The target, the InsH N-terminal domain of a transposase-related protein from Archaeoglobales: MQIPLAVDPNDYRWQLLKEILKIFEMRKTKKIIAKFTSPIKTAINCLKVVITSMFFSTRISHVVDELERRSELREFLGVEEVPKTACIFSFLSRFNLNSFTAMILRILNSVTRRRQRNTRLIVDCILVLTSTGSGNL

The starting design, a 77-residue minibinder: DWFAPLIALFRRLDDDDDDDDETLALAILHFAVAWARFWNSGDDGDGDDDNRRLFREAKQALKRIIRKRLKKKKEEE

Here is the predicted structure of the unmutated complex.
């Protein structure tokens, strides 16, 4: 599916996309992302491109091209500096998906959902991800 | 429809504490990365099978988190 020719702020699909992207603009969410990667602005812009690609079921390169051509799309999504496609794939390569999946499953399978216990599990999982999975080399 | 659970969550906005938002952000990040590797894979070998499995696992995990939050909000109402 291609990205629509016009941004429609009254279309529920465009509204939903913007609400999803706002989650990654929240201060608490930025703190979490900053533990995975730096600089945070580049990481958020890369995530915005990836999520938009997912939302419209199109290729990352197509989203980059559209953002470069369409100032109204950049403004709506809040992407002032469009990351290059190579930058986005470099960003994606930083994640060890097997380790990331294991982290998420540990969080979901926790029997006790105390706030401090959840925070500790998240911190422990961040340390594993920033140590880089040994199998990627 | 792989967006359906996410749409349901955002229609019932959650203003609960930061613990749930952190887990949701992690799950969305995980899903987006897994999707991007699967969708942009051009490989025709074992790499595609692994990416497909990891994407399915990420989708199931995100669905579990969304469903848990929606159920919690329903019980509080």
């Amino acid at each position: 599916m291609q990205i629509p020719l016009a941004v429609d702020p009254n279309d529920y699909r465009w509204q939903l996309l913007k609400e999803i992207l706002k989650i990654f603009e929240m201060r608490k969410t930025k703190k979490i992302i900053a533990k995975f990667t730096s600089p945070i602005k580049t990481a958020i812009n890369c995530l915005k491109v990836v999520i938009t690609s997912m939302f419209f079921s199109t290729r990352i390169s197509h989203v980059v091209d559209e953002l470069e051509r369409r100032s109204e799309l950049r403004e709506f999504l809040g992407v002032e500096e469009v990351p290059k496609t190579a930058c986005i794939f470099s960003f994606l390569s930083r994640f060890n998906l097997n380790s990331f999946t294991a982290m998420i499953l540990r969080i979901l399978n926790s029997v006790t959902r105390r706030r401090q216990r959840n925070t500790r599990l998240i911190v422990d999982c961040i340390l594993v991800l920033t140590s880089t999975g040994s199998g990627n080399l | 429809d792989w967006f359906a659970p996410l749409i349901a969550l955002f229609r019932r906005l959650d203003d609960d504490d930061d613990d749930d938002d952190e887990t949701l952000a992690l799950a969305i990040l995980h899903f987006a990365v897994a999707w991007a590797r699967f969708w942009n894979s051009g490989d025709d070998g074992d790499g595609d099978d692994d990416n497909r499995r990891l994407f399915r696992e990420a989708k199931q995990a995100l669905k579990r988190i969304i469903r848990k939050r929606l159920k919690k909000k329903k019980e509080e109402e």

The site was mostly helical. Greasy target residues such as Ile23, Phe24, Met54, Leu92, Phe95 and Phe100 formed a broad surface, bordered by the positively charged Lys28 and Arg115. The binder met it with three helices and an acidic loop.

All structures here were computed, and every verdict on binding is a prediction from a modelled interface, with nothing measured. Each design added mutations to the best one so far, the incumbent. Mutated residues always belong to the binder, and the residues they touch belong to the target.

The first design changed Leu29 to Asp and Phe31 to Tyr in the central helix. Leu29 had nestled against Leu47, Phe95 and Phe100, and Phe31 against Met54. Predicted binding was sharply reduced, and no reliable pose emerged. Burying a carboxylate among oily side chains is costly, making Asp29 the likelier culprit.

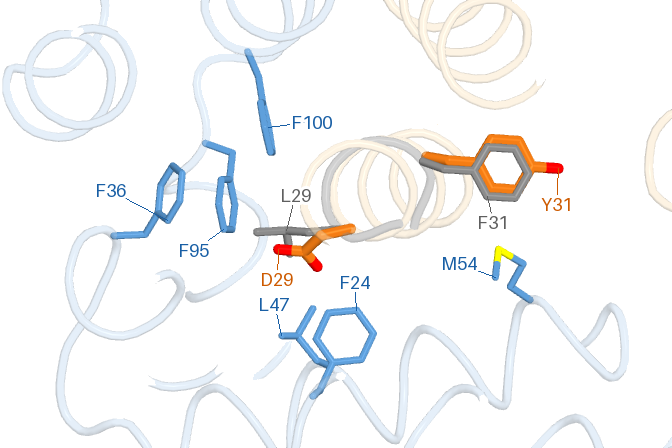
Leu29 to Asp and Phe31 to Tyr, overlaid on the earlier pose near Leu47, Met54, Phe95 and Phe100, with old side chains gray, new ones orange and target residues blue. Only one of the repeated predictions is pictured each time, with dashes for its possible hydrogen bonds; some don't hold up in repeat predictions, and the text doesn't count them.

Next came Leu26 to Ile and Leu29 to Ile. Leu26 had touched Ile122, while Leu29 occupied its hydrophobic patch. The design ranked lower, with an uncertain placement. Isoleucine is just as greasy but branches closer to the backbone, so shape may have mattered.

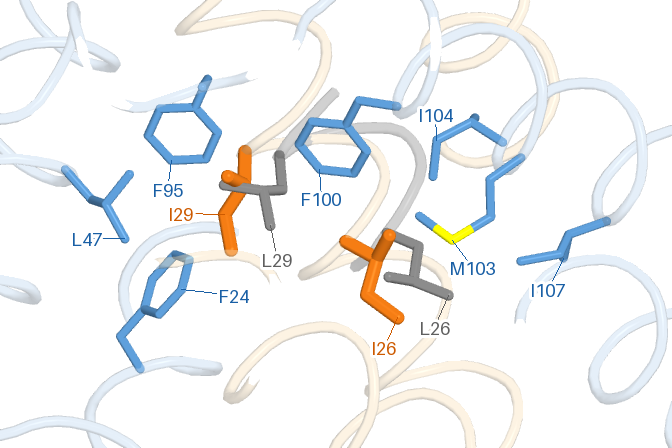
Leu26 to Ile and Leu29 to Ile, near Phe24, Leu47, Phe95 and Phe100.

Glu22 to Lys was paired with Arg64 to Lys. Glu22 had rested on Ile32, and Arg64 had leaned on Leu108 and hydrogen-bonded to Asn109. The pair was predicted to weaken binding, and the pose was unresolved. A positive charge near the target's Lys28 could be unwelcome, as could losing arginine's reach.

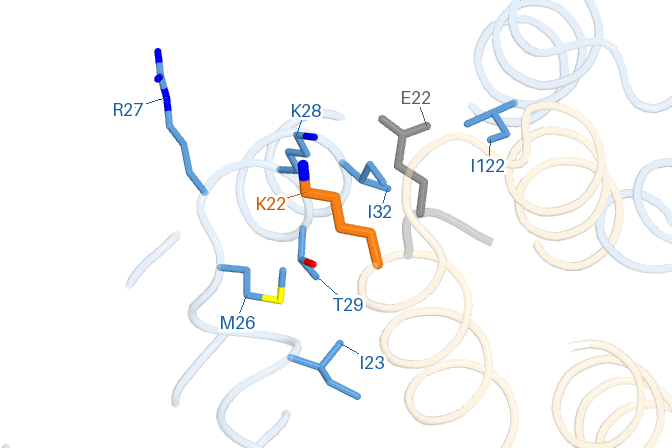
Glu22 to Lys, overlaid near Arg27, Lys28 and Ile32.

Asp19 to Glu and Asp21 to Gln altered the acidic stretch, where the old residues had met Arg115 and Met26, respectively. Predicted binding was essentially unchanged, and the incumbent stayed. Glu19 found no lasting partner and Gln21 only grazed Ile23 and Met26, suggesting that neither original contact contributed much.

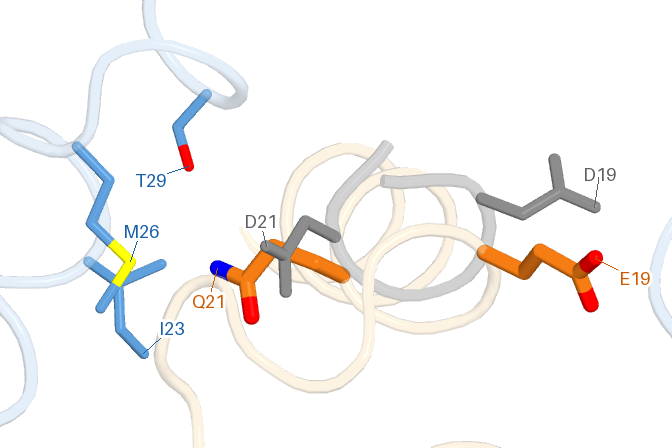
Asp19 to Glu and Asp21 to Gln, with the old binder overlaid on the new pose beside Ile23, Met26 and Thr29.

Another design combined Ile28 to Thr with Arg67 to Glu. Ile28 had sat against Phe24, whereas Arg67, on the third helix, had no consistent partner. The modelled interface improved, and this became the incumbent. Thr28 kept the Phe24 contact, and Glu67 lay against Tyr12 and hydrogen-bonded to it.

The pose also shifted. The binder's first helix gave up contacts with Leu16, Glu19 and Phe55 and gained others with Leu97, Leu105 and Leu108. Either the new hydrogen bond or this rearrangement could explain the gain.

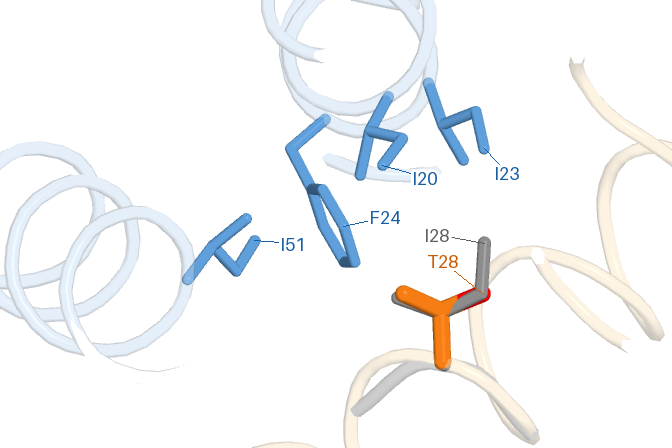
Ile28 to Thr, among Ile20, Ile23, Phe24 and Ile51.

On that background came Leu9 to Tyr and Leu70 to Lys. Leu9 had covered Ile104 and Leu108, and Leu70 had lain along Gln15, Leu16 and Glu19. This ranked far lower and yielded no dependable pose. A bulky ring and a charged tip may each have been poor substitutes for close leucine packing.

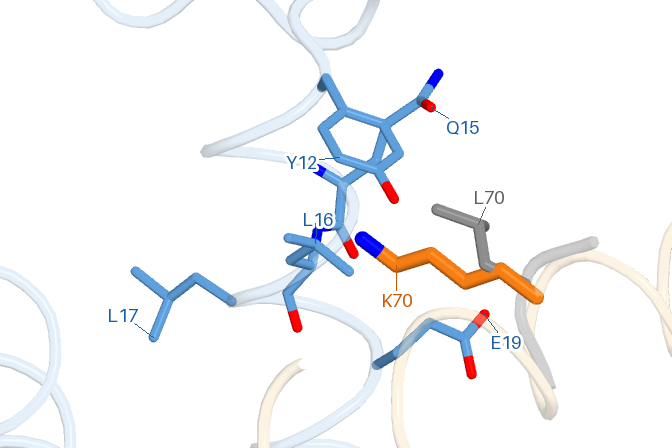
Leu70 to Lys, overlaid beside Gln15, Leu16 and Glu19.

Leu6 to Val and Leu24 to Glu replaced a residue that brushed Ile104 and one that sat on Ile23. The mutations were predicted to be very harmful, leaving the binder's position unclear. Glutamate would offer Ile23 a charge in place of a greasy surface, and valine is a poorer helix former than leucine.

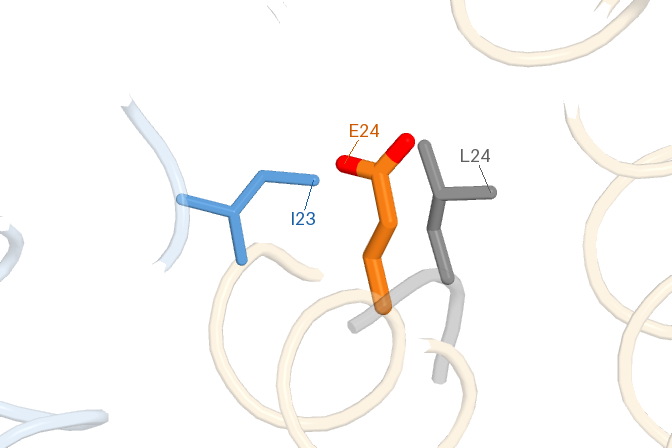
Leu24 to Glu, next to Ile23.

In the third helix, the next mutations were Phe55 to Tyr and Lys74 to Gly. The binder's Phe55 had pressed on Met54, while Lys74 just reached Gln15. The modelled interface deteriorated badly, with no trustworthy pose. The added hydroxyl may have lacked room, or glycine may have loosened the helix.

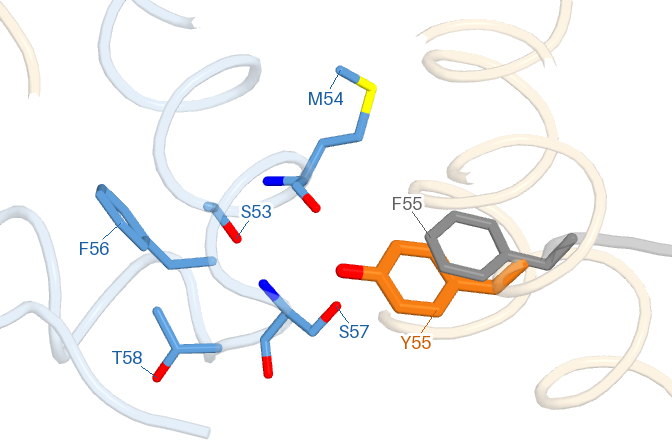
Phe55 to Tyr, overlaid near Ser53, Met54 and Phe56.

Val33 to Ala came with Ile66 to Met. Val33 had fitted against Leu92, Phe95 and Leu97, and Ile66 against Leu16, Glu19 and Ile20. Predicted binding fell steeply, and the binder could not be placed reliably. Alanine might leave a gap, while flexible methionine might not reproduce isoleucine's fit.

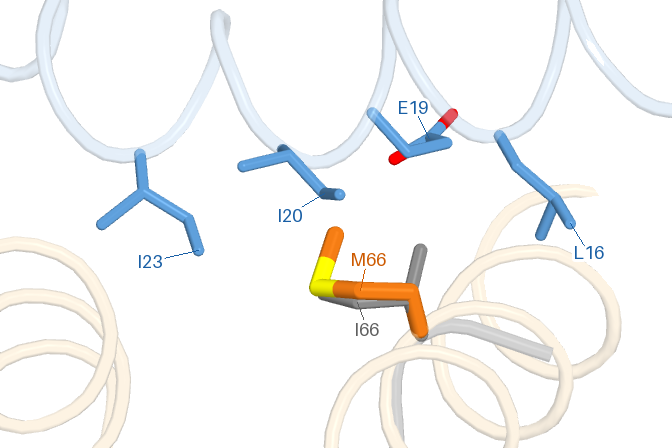
Ile66 to Met, overlaid beside Leu16, Glu19, Ile20 and Ile23.

Leu26 to Tyr and Glu67 to Tyr introduced two aromatic rings. Leu26 had by now been touching Phe100, Met103 and Ile122, and Glu67 held its bond to Tyr12. The mutations were predicted to be harmless but no help, so they were not kept. Tyr26 retained Phe100 and Met103, while Tyr67 merely skimmed Leu16. New contacts, from binder Leu62 to Ile20 and binder Lys63 to the target's Phe55, may have offset the lost hydrogen bond.

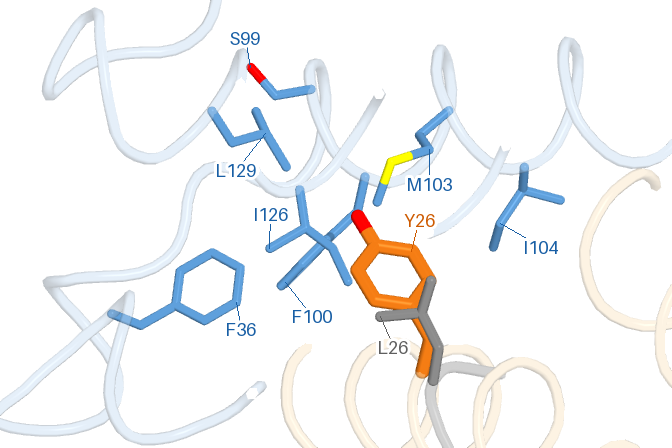
Leu26 to Tyr, near Phe36, Phe100, Met103 and Ile104.

Glu22 to Met and Glu67 to His removed two acids, which had contacted Lys28 and Tyr12. The design ranked much lower, without a settled pose. Both replacements of Glu22 had now accompanied losses, whereas Glu67 had been replaceable once. That hints that an acid suits the surroundings of Lys28, though neither test isolated it.

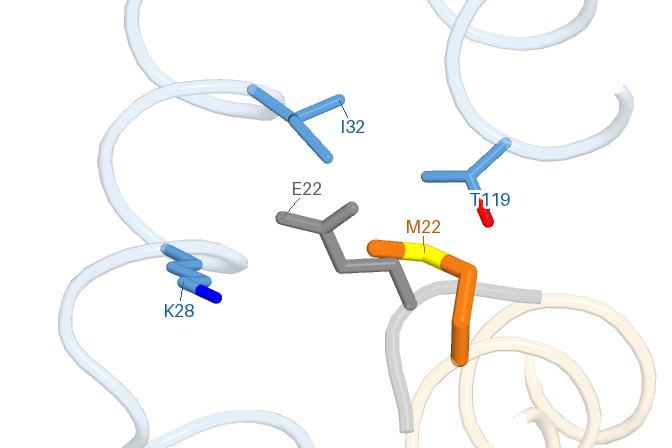
Glu22 to Met, overlaid near Lys28, Ile32 and Thr119.

Asp16 to Glu and Ala34 to Val followed. Asp16 had formed a salt bridge from the loop to Arg115, and Ala34 had tucked against Leu97. Predicted binding was greatly reduced, and no convincing complex formed. Since glutamate preserves the charge, crowding by valine is a plausible cause, although a longer acid could also misalign the bridge.

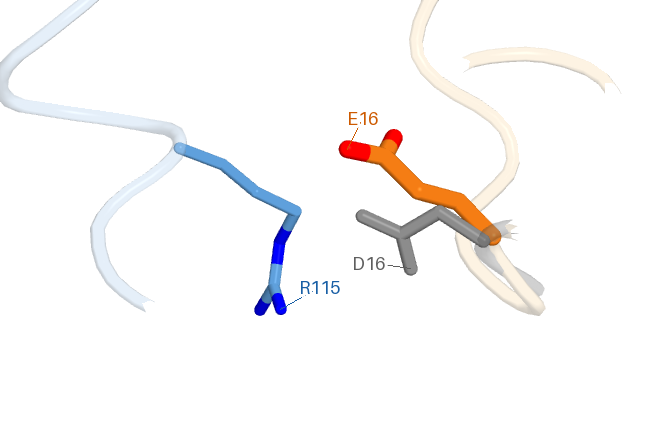
Asp16 to Glu, overlaid beside Arg115.

Thr23 to His and Leu24 to Tyr enlarged two neighbours, one lightly touching Ile122 and the other resting on Ile23. They were predicted to weaken binding severely, with the pose left in doubt. Neither glutamate nor tyrosine had fared well at position 24, consistent with a preference for a compact nonpolar side chain, though each had company.

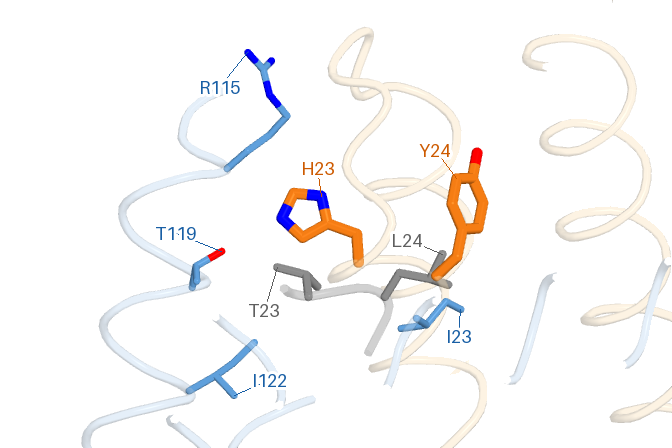
Thr23 to His and Leu24 to Tyr, overlaid near Ile23, Thr119 and Ile122.

Leu29 to Met was joined by Lys59 to Phe. Leu29 had contacted Phe24, Leu47 and Phe95. Lys59 had lain on the target's Phe55, hydrogen-bonding to Ser57 and to the backbone of Met54 and Phe55. The pair was predicted to strengthen binding and became the incumbent.

Met29 kept Leu47 and Phe95 and exchanged Phe24 for Phe36, while Phe59 stayed against the target's Phe55. The binder's Asp21 also gained a salt bridge to Lys28. An unbranched, greasy chain may fit this pocket better than the residues tried earlier, and aromatic packing may have repaid the lost hydrogen bonds. Their shares cannot be separated.

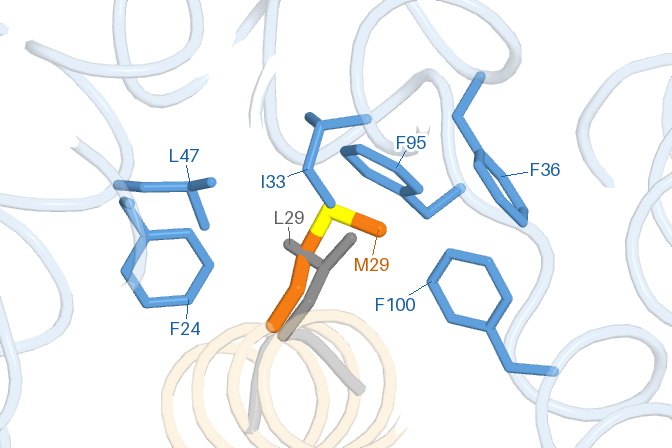
Leu29 to Met, among Phe24, Phe36, Leu47 and Phe95.

Then came Thr23 to Asp and Leu26 to Ile. Thr23 had only slight contact with Ile107, while Leu26 now met Ile32, Phe36 and Ile122. The modelled interface deteriorated markedly, and no firm pose was found. Isoleucine at 26 had twice accompanied a loss where tyrosine was tolerated, so branching near the backbone may be the trouble. An acid beside Ile107 could also hurt.

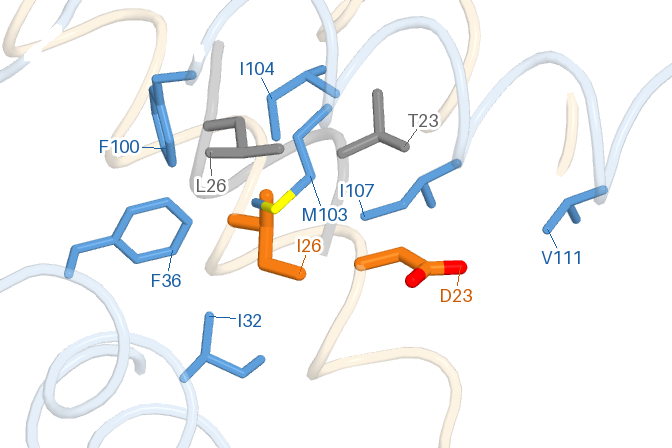
Thr23 to Asp and Leu26 to Ile, near Ile32, Phe36, Phe100 and Ile107.

Trp2 to Ile and Pro5 to Leu changed the first helix, where Trp2 had touched Leu97 and Pro5 had touched Ile104 and Leu105. Predicted binding was improved, and both were kept. Ile2 met Phe100, and Leu5 lay on Thr101 and Ile104. Elsewhere, binder Ala32 reached Met54, although binder Arg12 approached the like-charged Arg115. Aliphatic side chains may pack better here, and removing proline may steady the helix.

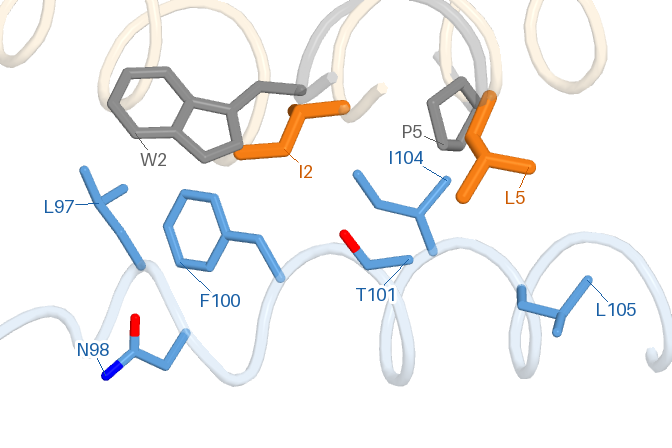
Trp2 to Ile and Pro5 to Leu, beside Leu97, Phe100, Thr101 and Ile104.

This was the best design overall, carrying Ile2, Leu5, Thr28, Met29, Phe59 and Glu67. It ranked far higher than the start, with a confidently predicted interface.

Its sequence: DIFALLIALFRRLDDDDDDDDETLALATMHFAVAWARFWNSGDDGDGDDDNRRLFREAFQALKRIIEKRLKKKKEEE

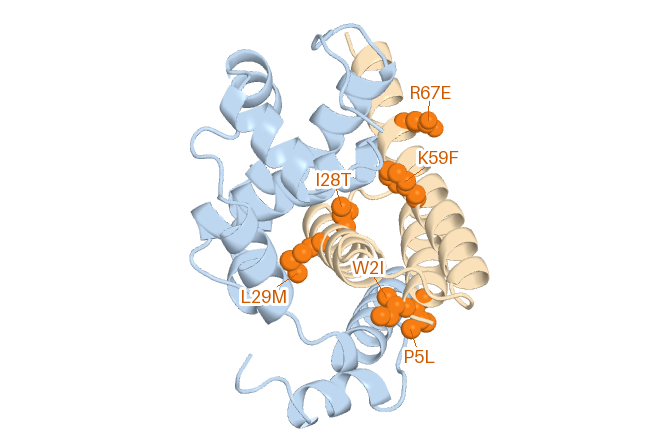
The final complex, with the target pale blue, the binder pale orange and side chains that differ from the start as orange spheres.

For this target, the predictions favor a hydrophobic central helix with well-fitted side chains. That means Leu24 on Ile23, Leu26 against Ile32 and Phe36, Met29 reaching Leu47 and Phe95, Val33 on Leu92, and a small Ala34 beside Phe100. On one flank, aliphatic residues at binder positions 2, 5, 6 and 9 cover the target's helix from Phe100 to Leu108. On the other, the binder's Phe55 and Phe59 meet the target's Met54 and Phe55, while Ile66 and Leu70 cover Leu16.

At the rim, the models favor acids at binder positions 20 to 22, near the target's Arg114 and Lys28, and accommodate Glu67 at Tyr12. They argue against charges on greasy contacts, isoleucine at 26, extra bulk at 9, 24 or 34, and glycine at 74. Because every mutation came with a partner, these preferences at single positions remain inferences.